Side-chain changes in an antibody Fv against the SEA domain of transmembrane protease serine 11A

The target is the SEA domain of human transmembrane protease serine 11A: KKEYYHGSFKILDPQINNNFGQSNTYQLKDLRETTENLVDEIFIDSAWKKNYIKNQVVRLTPEEDGVKVDVIMVFQFPSTEQRAVREKKIQSILNQKIRNLRALPINASSVQVNAMSS

The starting antibody Fv is: VH: QVQLVQSGAEVKKPGASVKVSCKASGYTSTIRIIHWVRQAPGQGLEWVGWINMDLGVAFYAQKFRGRVTMTRDTSISTAYMELSRLRSDDTAVYYCARENFDLFTAILAYWGRGTLVTVSS VL: QAVLTQPPSVSGAPGQRVTISCTGSSSNIGAGNFVHWYQQLPGTAPKLLIYGRNYRPSGVPDRFSGSKSGTSASLAITGLQAEDEADYYCQSLDTKSSVFVFGGGTQLTVL

Structure prediction before any mutation:
């Protein structure tokens, strides 16, 4: 009944090296919480509002010009049938909403979504 | 201080299953991911997979998919790794290790002492 | 086979400097991912030694350091001591699959 989807995308940050110091507790927690809130808003403001349960950012990986986010998104559906179709729809919702997002500069072409094996 | 306490050594025959436990204590992070890493005698570290303690979902190395199941019980802060259809080359020390997301991403900051699993006829 | 390549062994005399290499690919170290290092003393669990850019957990002396360039990383140990005799593992993240990748390990012998 619950379905889990792994999503990844890149937040663009040309000053990433300045934001990831030796003691990253403050900045990592703040970025994680901001990102989780934005993913919440994306799905709460979508056609799948009633199916969306929550998300959790599980990894933030600094890269050359930004941070790669790995997130687990949790949905509730009547059956696990058509999981591949839901995967593509979730990716489409993310792609569409991210283009209009102003809080974080996300590379829309970096979005990937894959259903997770339970 | 974070502590990972693992279950005791196991001796199994080929074809059997083994379930190893890892109890986590202490407060270090709001994100709780437990990794399992094994080490055959005289060999290097081999990543088996991880489980998200909060969500209960797991992610496995391709080599182990179909034979490994990772579960958890949040009420006792314990992660489990079950490996089925055991072969002699599954003989190894199985470590649990915890990320510390508040310190840094993708690091295995805390390790259990390991659980020796011996598979022999 | 380990995803990251390390020499199987290195040796040095007390007081000397040794380095341990860790070579990956464009999907891990070459993608800009950090390389972390673990020390495993005989009969013990691995212990985090170096993480991130070149950070040391509390209790790790500053004679241990890490560096990274291109698809490779290096652990340097200066002022080598008998207690440094251990196995050393590098670890990174594969960007495409988000799985952890380890080196094959390097046995350091202090002569």
């Amino acid at each position: 009944k619950k379905e889990y989807y792994h999503g990844s995308f890149k937040i663009l940050d040309p000053q990433i090296n300045n934001n990831f110091g030796q003691s990253n507790t403050y900045q990592l927690k703040d970025l994680r919480e901001t990102t989780e809130n934005l993913v919440d808003e994306i799905f709460i403001d979508s056609a799948w509002k009633k199916n969306y349960i929550k998300n959790q950012v599980v990894r933030l990986t600094p890269e050359e010009d930004g941070v790669k986010v790995d997130v687990i998104m949790v949905f509730q559906f009547p059956s696990t049938e058509q999981r591949a179709v839901r995967e593509k729809k979730i990716q489409s919702i993310l792609n569409q909403k991210i283009r209009n997002l102003r809080a974080l500069p996300i590379n829309a072409s970096s979005v990937q979504v894959n259903a997770m094996s339970s | 201080q974070v502590q990972l306490v693992q279950s005791g050594a196991e001796v199994k025959k080929p074809g059997a299953s083994v379930k190893v436990s890892c109890k986590a204590s202490g407060y270090t992070s709001t994100i709780r991911i437990i990794h399992w890493v094994r080490q055959a005698p005289g060999q290097g570290l081999e990543w088996v997979g991880w489980i998200n303690m909060d969500l209960g979902v797991a992610f496995y190395a391709q080599k182990f998919r179909g034979r490994v199941t990772m579960t958890r019980d949040t009420s006792i802060s314990t992660a489990y790794m079950e490996l089925s259809r055991l072969r002699s080359d599954d003989t190894a020390v199985y470590y649990c290790a915890r990320e510390n997301f508040d310190l840094f991403t993708a690091i295995l900051a805390y390790w259990g002492r390991g659980t020796l699993v011996t598979v022999s006829s | 086979q380990a995803v990251l390549t390390q020499p199987p062994s290195v040796s040095g005399a007390p007081g000397q400097r040794v380095t341990i290499s860790c070579t990956g690919s464009s999907s891990n170290i070459g993608a800009g991912n950090f390389v972390h290092w673990y020390q495993q003393l005989p009969g013990t669990a691995p212990k985090l030694l170096i993480y991130g850019r070149n950070y040391r957990p509390s209790g790790v002396p500053d004679r241990f350091s890490g560096s990274k360039s291109g698809t490779s990383a290096s652990l340097a140990i200066t002022g080598l001591q008998a207690e440094d005799e251990a196995d050393y593992y590098c670890q990174s993240l594969d960007t495409k699959s988000s799985v952890f990748v380890f080196g094959g390990g390097t046995q350091l012998t202090v002569l």

Heavy and light chain residues carry the prefixes H: and L:, and target residues have none. Numbering runs sequentially along each chain and follows no antibody scheme. All structures and binding effects described here are computed predictions, not measurements.

The site centers on target strands that offer hydrophobic side chains (Y4, V58, I72) beside polar and charged ones (Q56, R59, T61, K68). Heavy chain CDR-H2 covers Y4, I72 and the nearby M116, while CDR-H3 pairs with R59 and reaches T25 in a helix. The light chain meets T61, P62, K68 and D70, along with parts of the stretch from N17 to Q22. Each trial is built on the best design so far and compared with it.

1. H:F59M+H:T105N alters a CDR-H2 ring that grazes M116 and a CDR-H3 threonine that hydrogen bonds to the L60 backbone. Predicted binding is about the same, and neither change is kept. H:M59 still only grazes M116, while H:N105 preserves the hydrogen bond and rests against R59 and L60. One small polar side chain seems able to stand in for another.

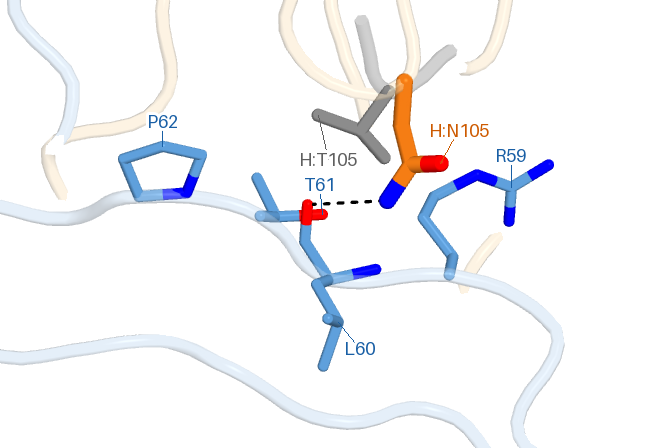
H:T105N is shown with target R59, L60, T61 and P62, with the old side chain gray, the new one orange and target residues blue. Here and below, any dashes link polar atoms that lie close in one sampled model; a bond that most other predictions lack is treated as absent in the text.

2. L:T95L replaces a CDR-L3 threonine that lies against K68 and bonds to it through the backbone. The calculation shows no clear preference, so threonine stays. Leucine keeps both interactions and also reaches T61 and E63. A backbone bond needs no particular side chain, and extra hydrocarbon may earn little among such polar neighbors.

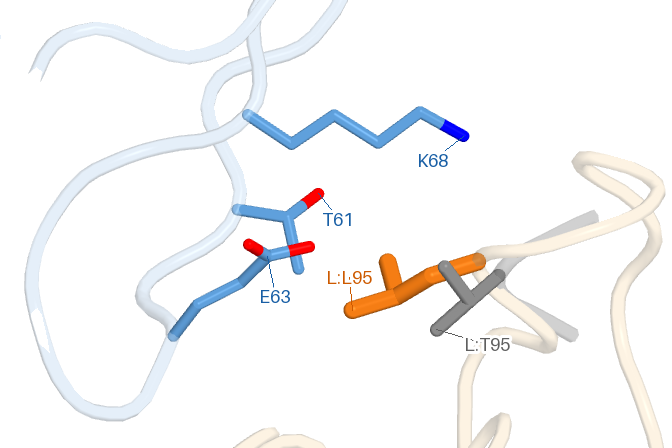
L:T95L is shown beside target T61, E63 and K68.

3. H:D102G+L:Y55N changes a CDR-H3 aspartate that touches T25 and bonds to it through the backbone, and a CDR-L2 tyrosine lying on G21 and Q22. The pair is predicted to weaken binding and is dropped. The Fv shifts, leaving H:G102 scarcely in reach of T25 and L:N55 hydrogen bonded to N18, while H:N52 loses its bond to Q56. A more flexible loop, the missing ring or both could be responsible.

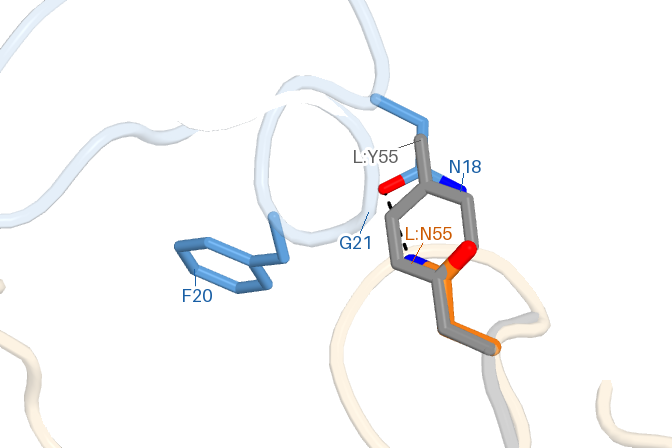
L:Y55N is shown with target N18, F20 and G21, the old binder superimposed on the new pose.

4. H:E99Y+H:D102L replaces two CDR-H3 acids, the first forming a salt bridge with R59 and the second contacting T25. The result is a large predicted loss, and the pair is discarded. The Fv cannot be placed reliably, so no new contacts can be read. Depriving R59 of its opposite charge is a plausible cause, though the two changes cannot be separated.

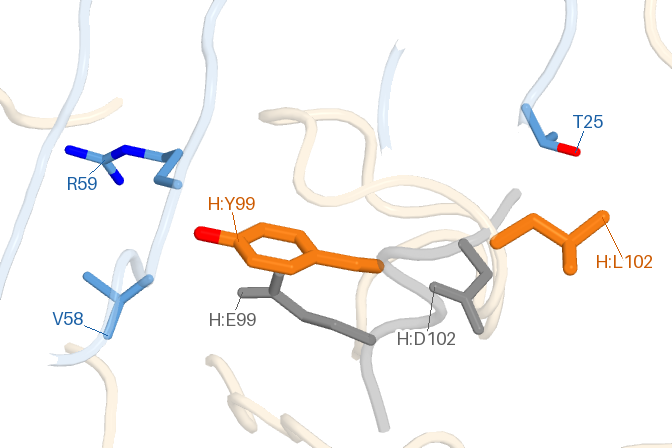
H:E99Y+H:D102L is shown with target T25, V58 and R59.

5. H:I31Q+H:W50M changes a CDR-H1 isoleucine touching target R32 and Q56, and the CDR-H2 tryptophan resting on I72. The calculation strongly disfavors the pair, which is not kept. No trustworthy arrangement of the complex emerges. Flexible methionine may be a poor substitute for a broad, rigid ring over I72, but the polar glutamine could also contribute.

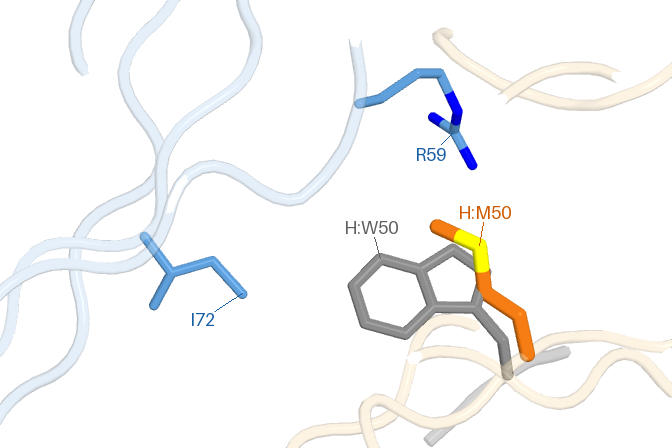
H:W50M is shown near target R59 and I72.

6. H:I31V shortens that same isoleucine, next to target R32 and Q56, by one carbon. Predicted binding is essentially unchanged, and isoleucine remains. Valine holds on to R32 but no longer reaches Q56, which suggests that this particular contact with Q56 contributes little.

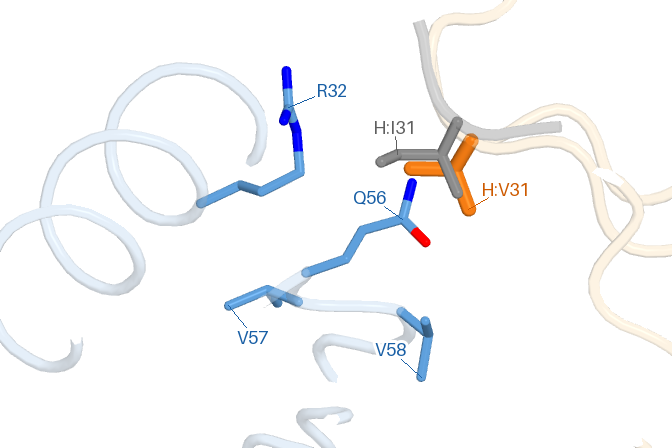
H:I31V is shown with target R32, Q56, V57 and V58.

7. L:G32W puts a large ring on a CDR-L1 glycine that has no consistent target contact. The change is expected neither to help nor to hurt and is left out. Tryptophan lies against E63 and E64, while H:F101 loses touch with target R32 and V58. Gains and losses may cancel, and an acidic loop probably offers a hydrophobic ring little reward.

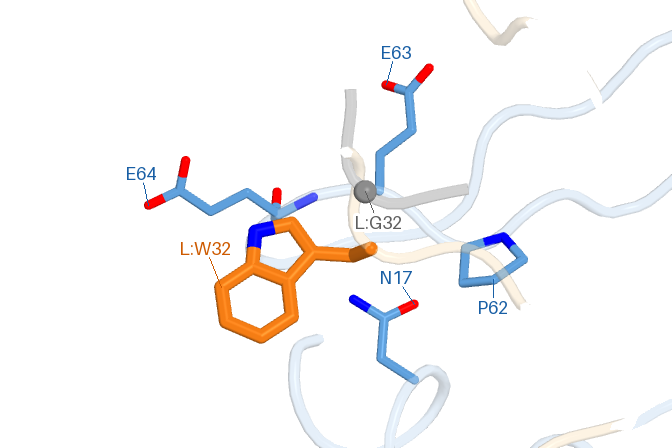
L:G32W is shown with target N17, P62, E63 and E64.

8. H:T105A removes the hydroxyl from the threonine that bonds to the L60 backbone. The predicted effect is neutral, so the starting design stands. Alanine touches F20, and neighboring H:F104 meets target I16, L31 and V67. Either the hydrogen bond is dispensable or the new hydrophobic contacts make up for it.

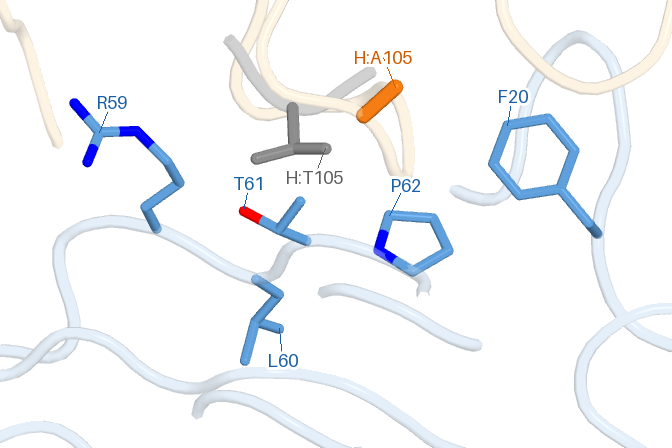
H:T105A is shown among target F20, R59, L60, T61 and P62.

9. H:D102G+L:R53N changes the aspartate at T25 together with a CDR-L2 arginine that hydrogen bonds to N17. The pair is predicted to impair binding severely and is set aside. The modelled complex is too uncertain to show contacts. Glycine may loosen CDR-H3, and asparagine may be too short to reach N17, but neither effect is isolated.

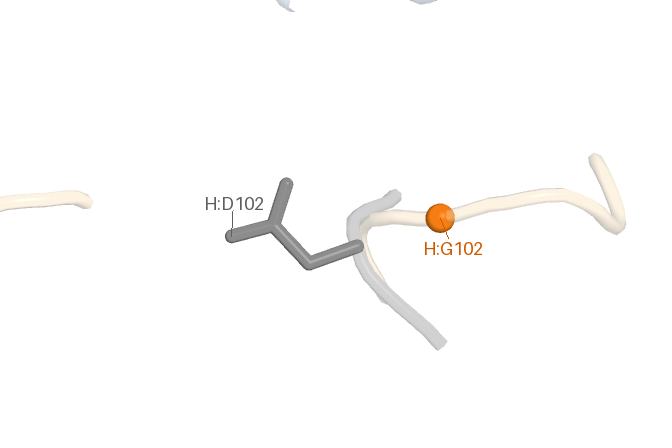
H:D102G is shown with the old binder superimposed on the new pose and no target residue near enough to draw.

10. H:V57A trims a CDR-H2 valine that sits against Y4, I72 and M116. This is predicted to improve binding, and the variant becomes the best design so far. Alanine retains Y4 and M116 while giving up I72. Elsewhere, H:Y60 reaches S117 and L:Y51 hydrogen bonds to Q22. The smaller side chain may let this edge of the heavy chain settle more comfortably against the target.

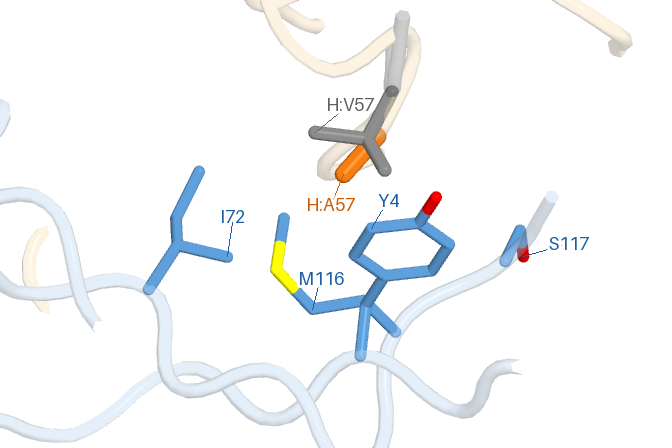
H:V57A is shown with target Y4, I72, M116 and S117.

11. L:Y55N+L:K96S, made with H:V57A in place, changes the tyrosine over G21 and Q22 and a CDR-L3 lysine that just brushes Q112. The pair is expected to hurt, with some doubt, and is not adopted. L:N55 touches only G21, and L:S96 remains marginal at Q112. Losing the ring's flat surface is a reasonable explanation, although CDR-H3 contacts also rearrange.

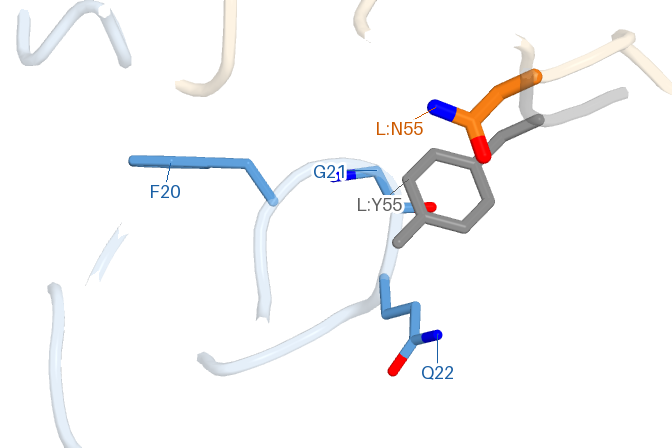
L:Y55N is shown beside target F20, G21 and Q22.

12. H:F104L exchanges a CDR-H3 phenylalanine, currently against P62, for a smaller hydrophobic residue. Computed binding stays level, and phenylalanine is retained. Leucine meets target R32 and makes a backbone-to-backbone hydrogen bond with L60, while H:F101 loses R32 and H:D102 loses its bond to T25. The loop appears to trade one set of contacts for a comparable one.

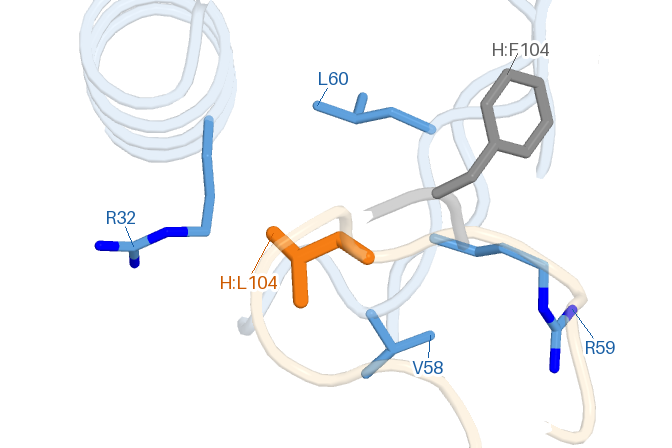
H:F104L is shown with target R32, V58, R59 and L60, the old binder overlaid on the new pose.

13. L:K96N replaces the lysine at the fringe of Q112. There is no clear predicted gain or loss, so lysine stays. In a shifted pose, asparagine hydrogen bonds to N114 and, through its backbone, to Q112. CDR-H3 meanwhile gives up its bond to T25 and its contact with P62, which may offset the new bonds.

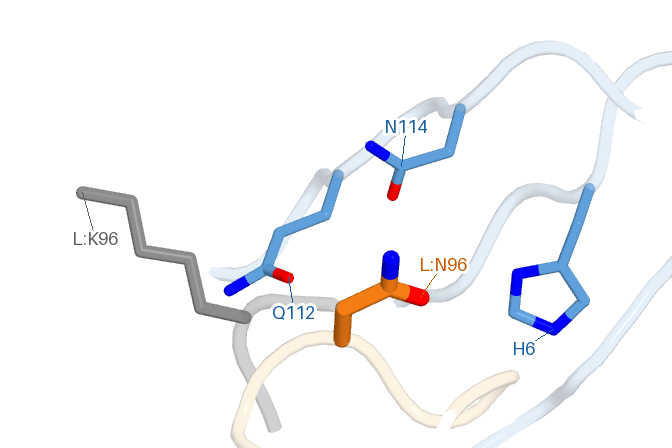
L:K96N is shown with target H6, Q112 and N114, the old binder overlaid on the new pose.

14. H:A57V+H:A106D restores valine where alanine touches Y4 and M116, and changes a CDR-H3 alanine that skims R59 and T61. The pair is predicted to weaken binding greatly, and both alanines stay. H:V57 touches Y4 and M116 and H:D106 presses on T61, but H:W50 loses I72 and M116, and H:Y60 loses S117. Undoing trial 10 probably explains part of the loss, and confining a charged aspartate with no salt bridge may add to it.

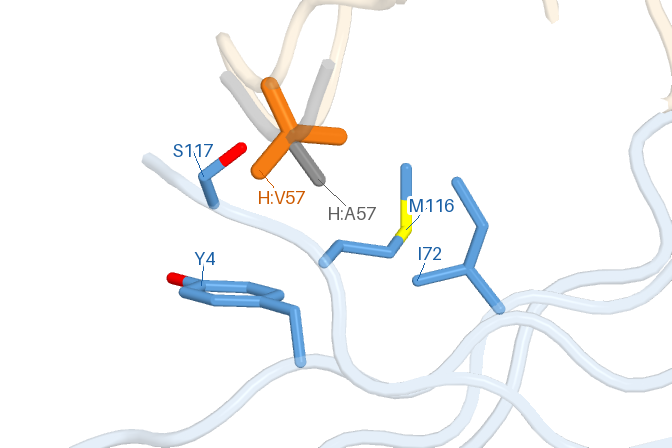
H:A57V is shown with target Y4, I72, M116 and S117.

15. H:F101W enlarges a CDR-H3 ring that now rests on target R32. The calculation rates the two designs about equally, and the change is not carried forward. Tryptophan spans L28, R32, R59 and L60, but hydrogen bonds to Q22, T25 and K68 disappear elsewhere. Wider coverage at one position seems to be paid for at others.

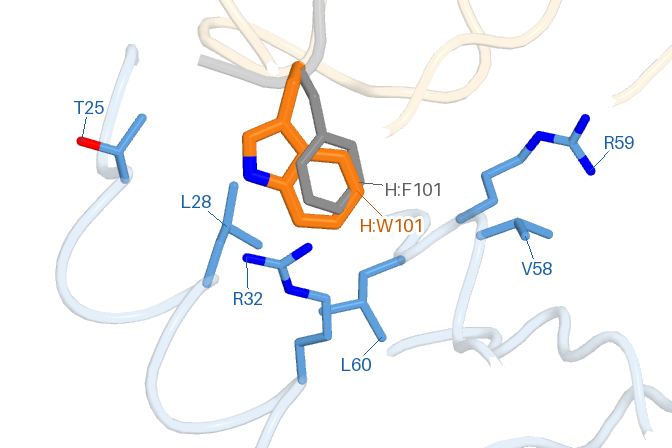
H:F101W is shown among target T25, L28, R32, V58, R59 and L60.

16. H:N52D+H:A106S changes a CDR-H2 asparagine that bonds to Q56 and touches I72, along with the alanine skimming R59 and T61. The pair is predicted to strengthen binding and joins H:V57A in the best design so far. H:S106 hydrogen bonds to T61. H:D52 stays on I72, and H:R32 takes over bonding to Q56, although bonds to L60 and K68 are lost elsewhere. A small, neutral hydroxyl plausibly suits T61, but neither change can be credited alone.

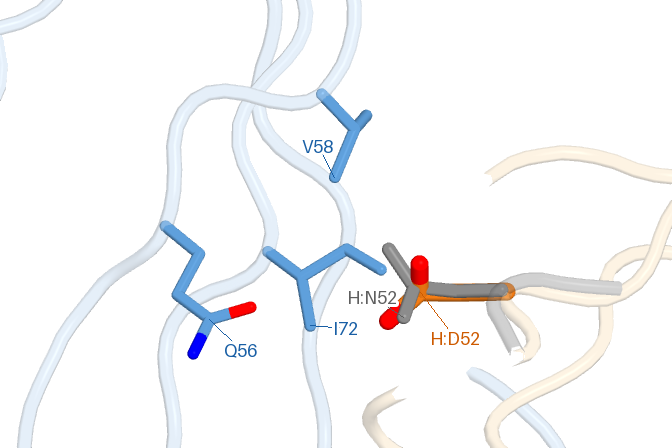
H:N52D is shown with target Q56, V58 and I72.

17. L:L93Y replaces a CDR-L3 leucine that now lies against target K68. The change is favored by the calculation and is kept. Tyrosine touches the same lysine, while L:Y55 gains contact with F20 and a hydrogen bond to its backbone. An aromatic ring may fit better along the lysine or subtly reposition the light chain, but the local contacts do not settle the reason.

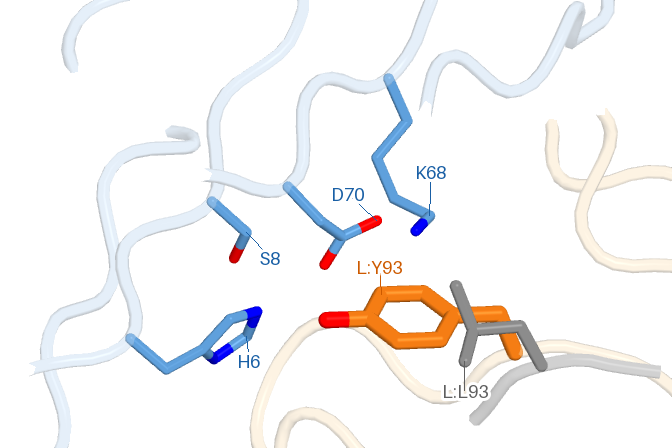
L:L93Y is shown with target H6, S8, K68 and D70.

The best design overall carries H:N52D+H:V57A+H:A106S+L:L93Y and is predicted to bind far better than the start, with a confidently modelled interface.

Its sequence is: VH: QVQLVQSGAEVKKPGASVKVSCKASGYTSTIRIIHWVRQAPGQGLEWVGWIDMDLGAAFYAQKFRGRVTMTRDTSISTAYMELSRLRSDDTAVYYCARENFDLFTSILAYWGRGTLVTVSS VL: QAVLTQPPSVSGAPGQRVTISCTGSSSNIGAGNFVHWYQQLPGTAPKLLIYGRNYRPSGVPDRFSGSKSGTSASLAITGLQAEDEADYYCQSYDTKSSVFVFGGGTQLTVL

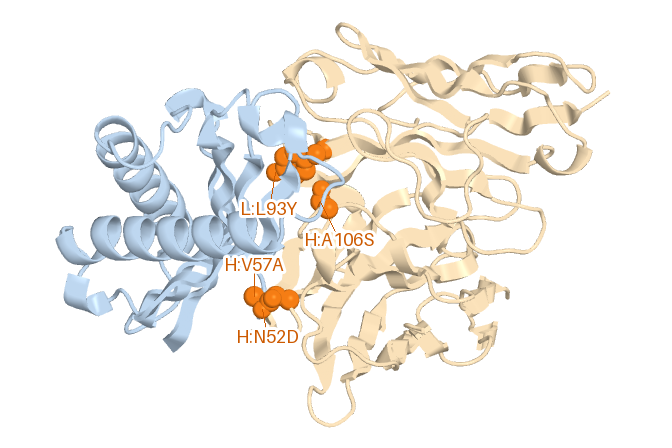
The whole final complex is shown with the target pale blue, the binder pale orange and the side chains that differ from the start as orange spheres.

Against this target, the predictions favor hydrophobic cover on the strands, with side chains sized to fit. In the final model, the broad ring of H:W50 covers target H6, I72 and M116, H:L55 also meets I72, and H:I33 rests on V58. Beside Y4 and M116, the small H:A57 is preferred to valine. Polar residues supply partners around this patch: acidic H:E99 for R59, H:R32 for Q56 and the hydroxyl of H:S106 for T61, the last favored in combination with H:D52.

On the light chain, the predictions favor aromatic L:Y93 against target K68 and, less certainly, L:Y55 over F20 and G21. CDR-L1 lines the stretch from P62 to E64 and hydrogen bonds to K10, while the basic framework residue L:K68 forms a salt bridge with E64.

The calculations argue against the combinations that remove H:W50, H:E99, H:D102, L:R53 or L:Y55, or that introduce H:D106, though every such warning rests on paired changes. They also give no reason to add bulk merely for more contact, since L:G32W, L:T95L and H:F101W each touch more of the target and leave predicted binding about where it was.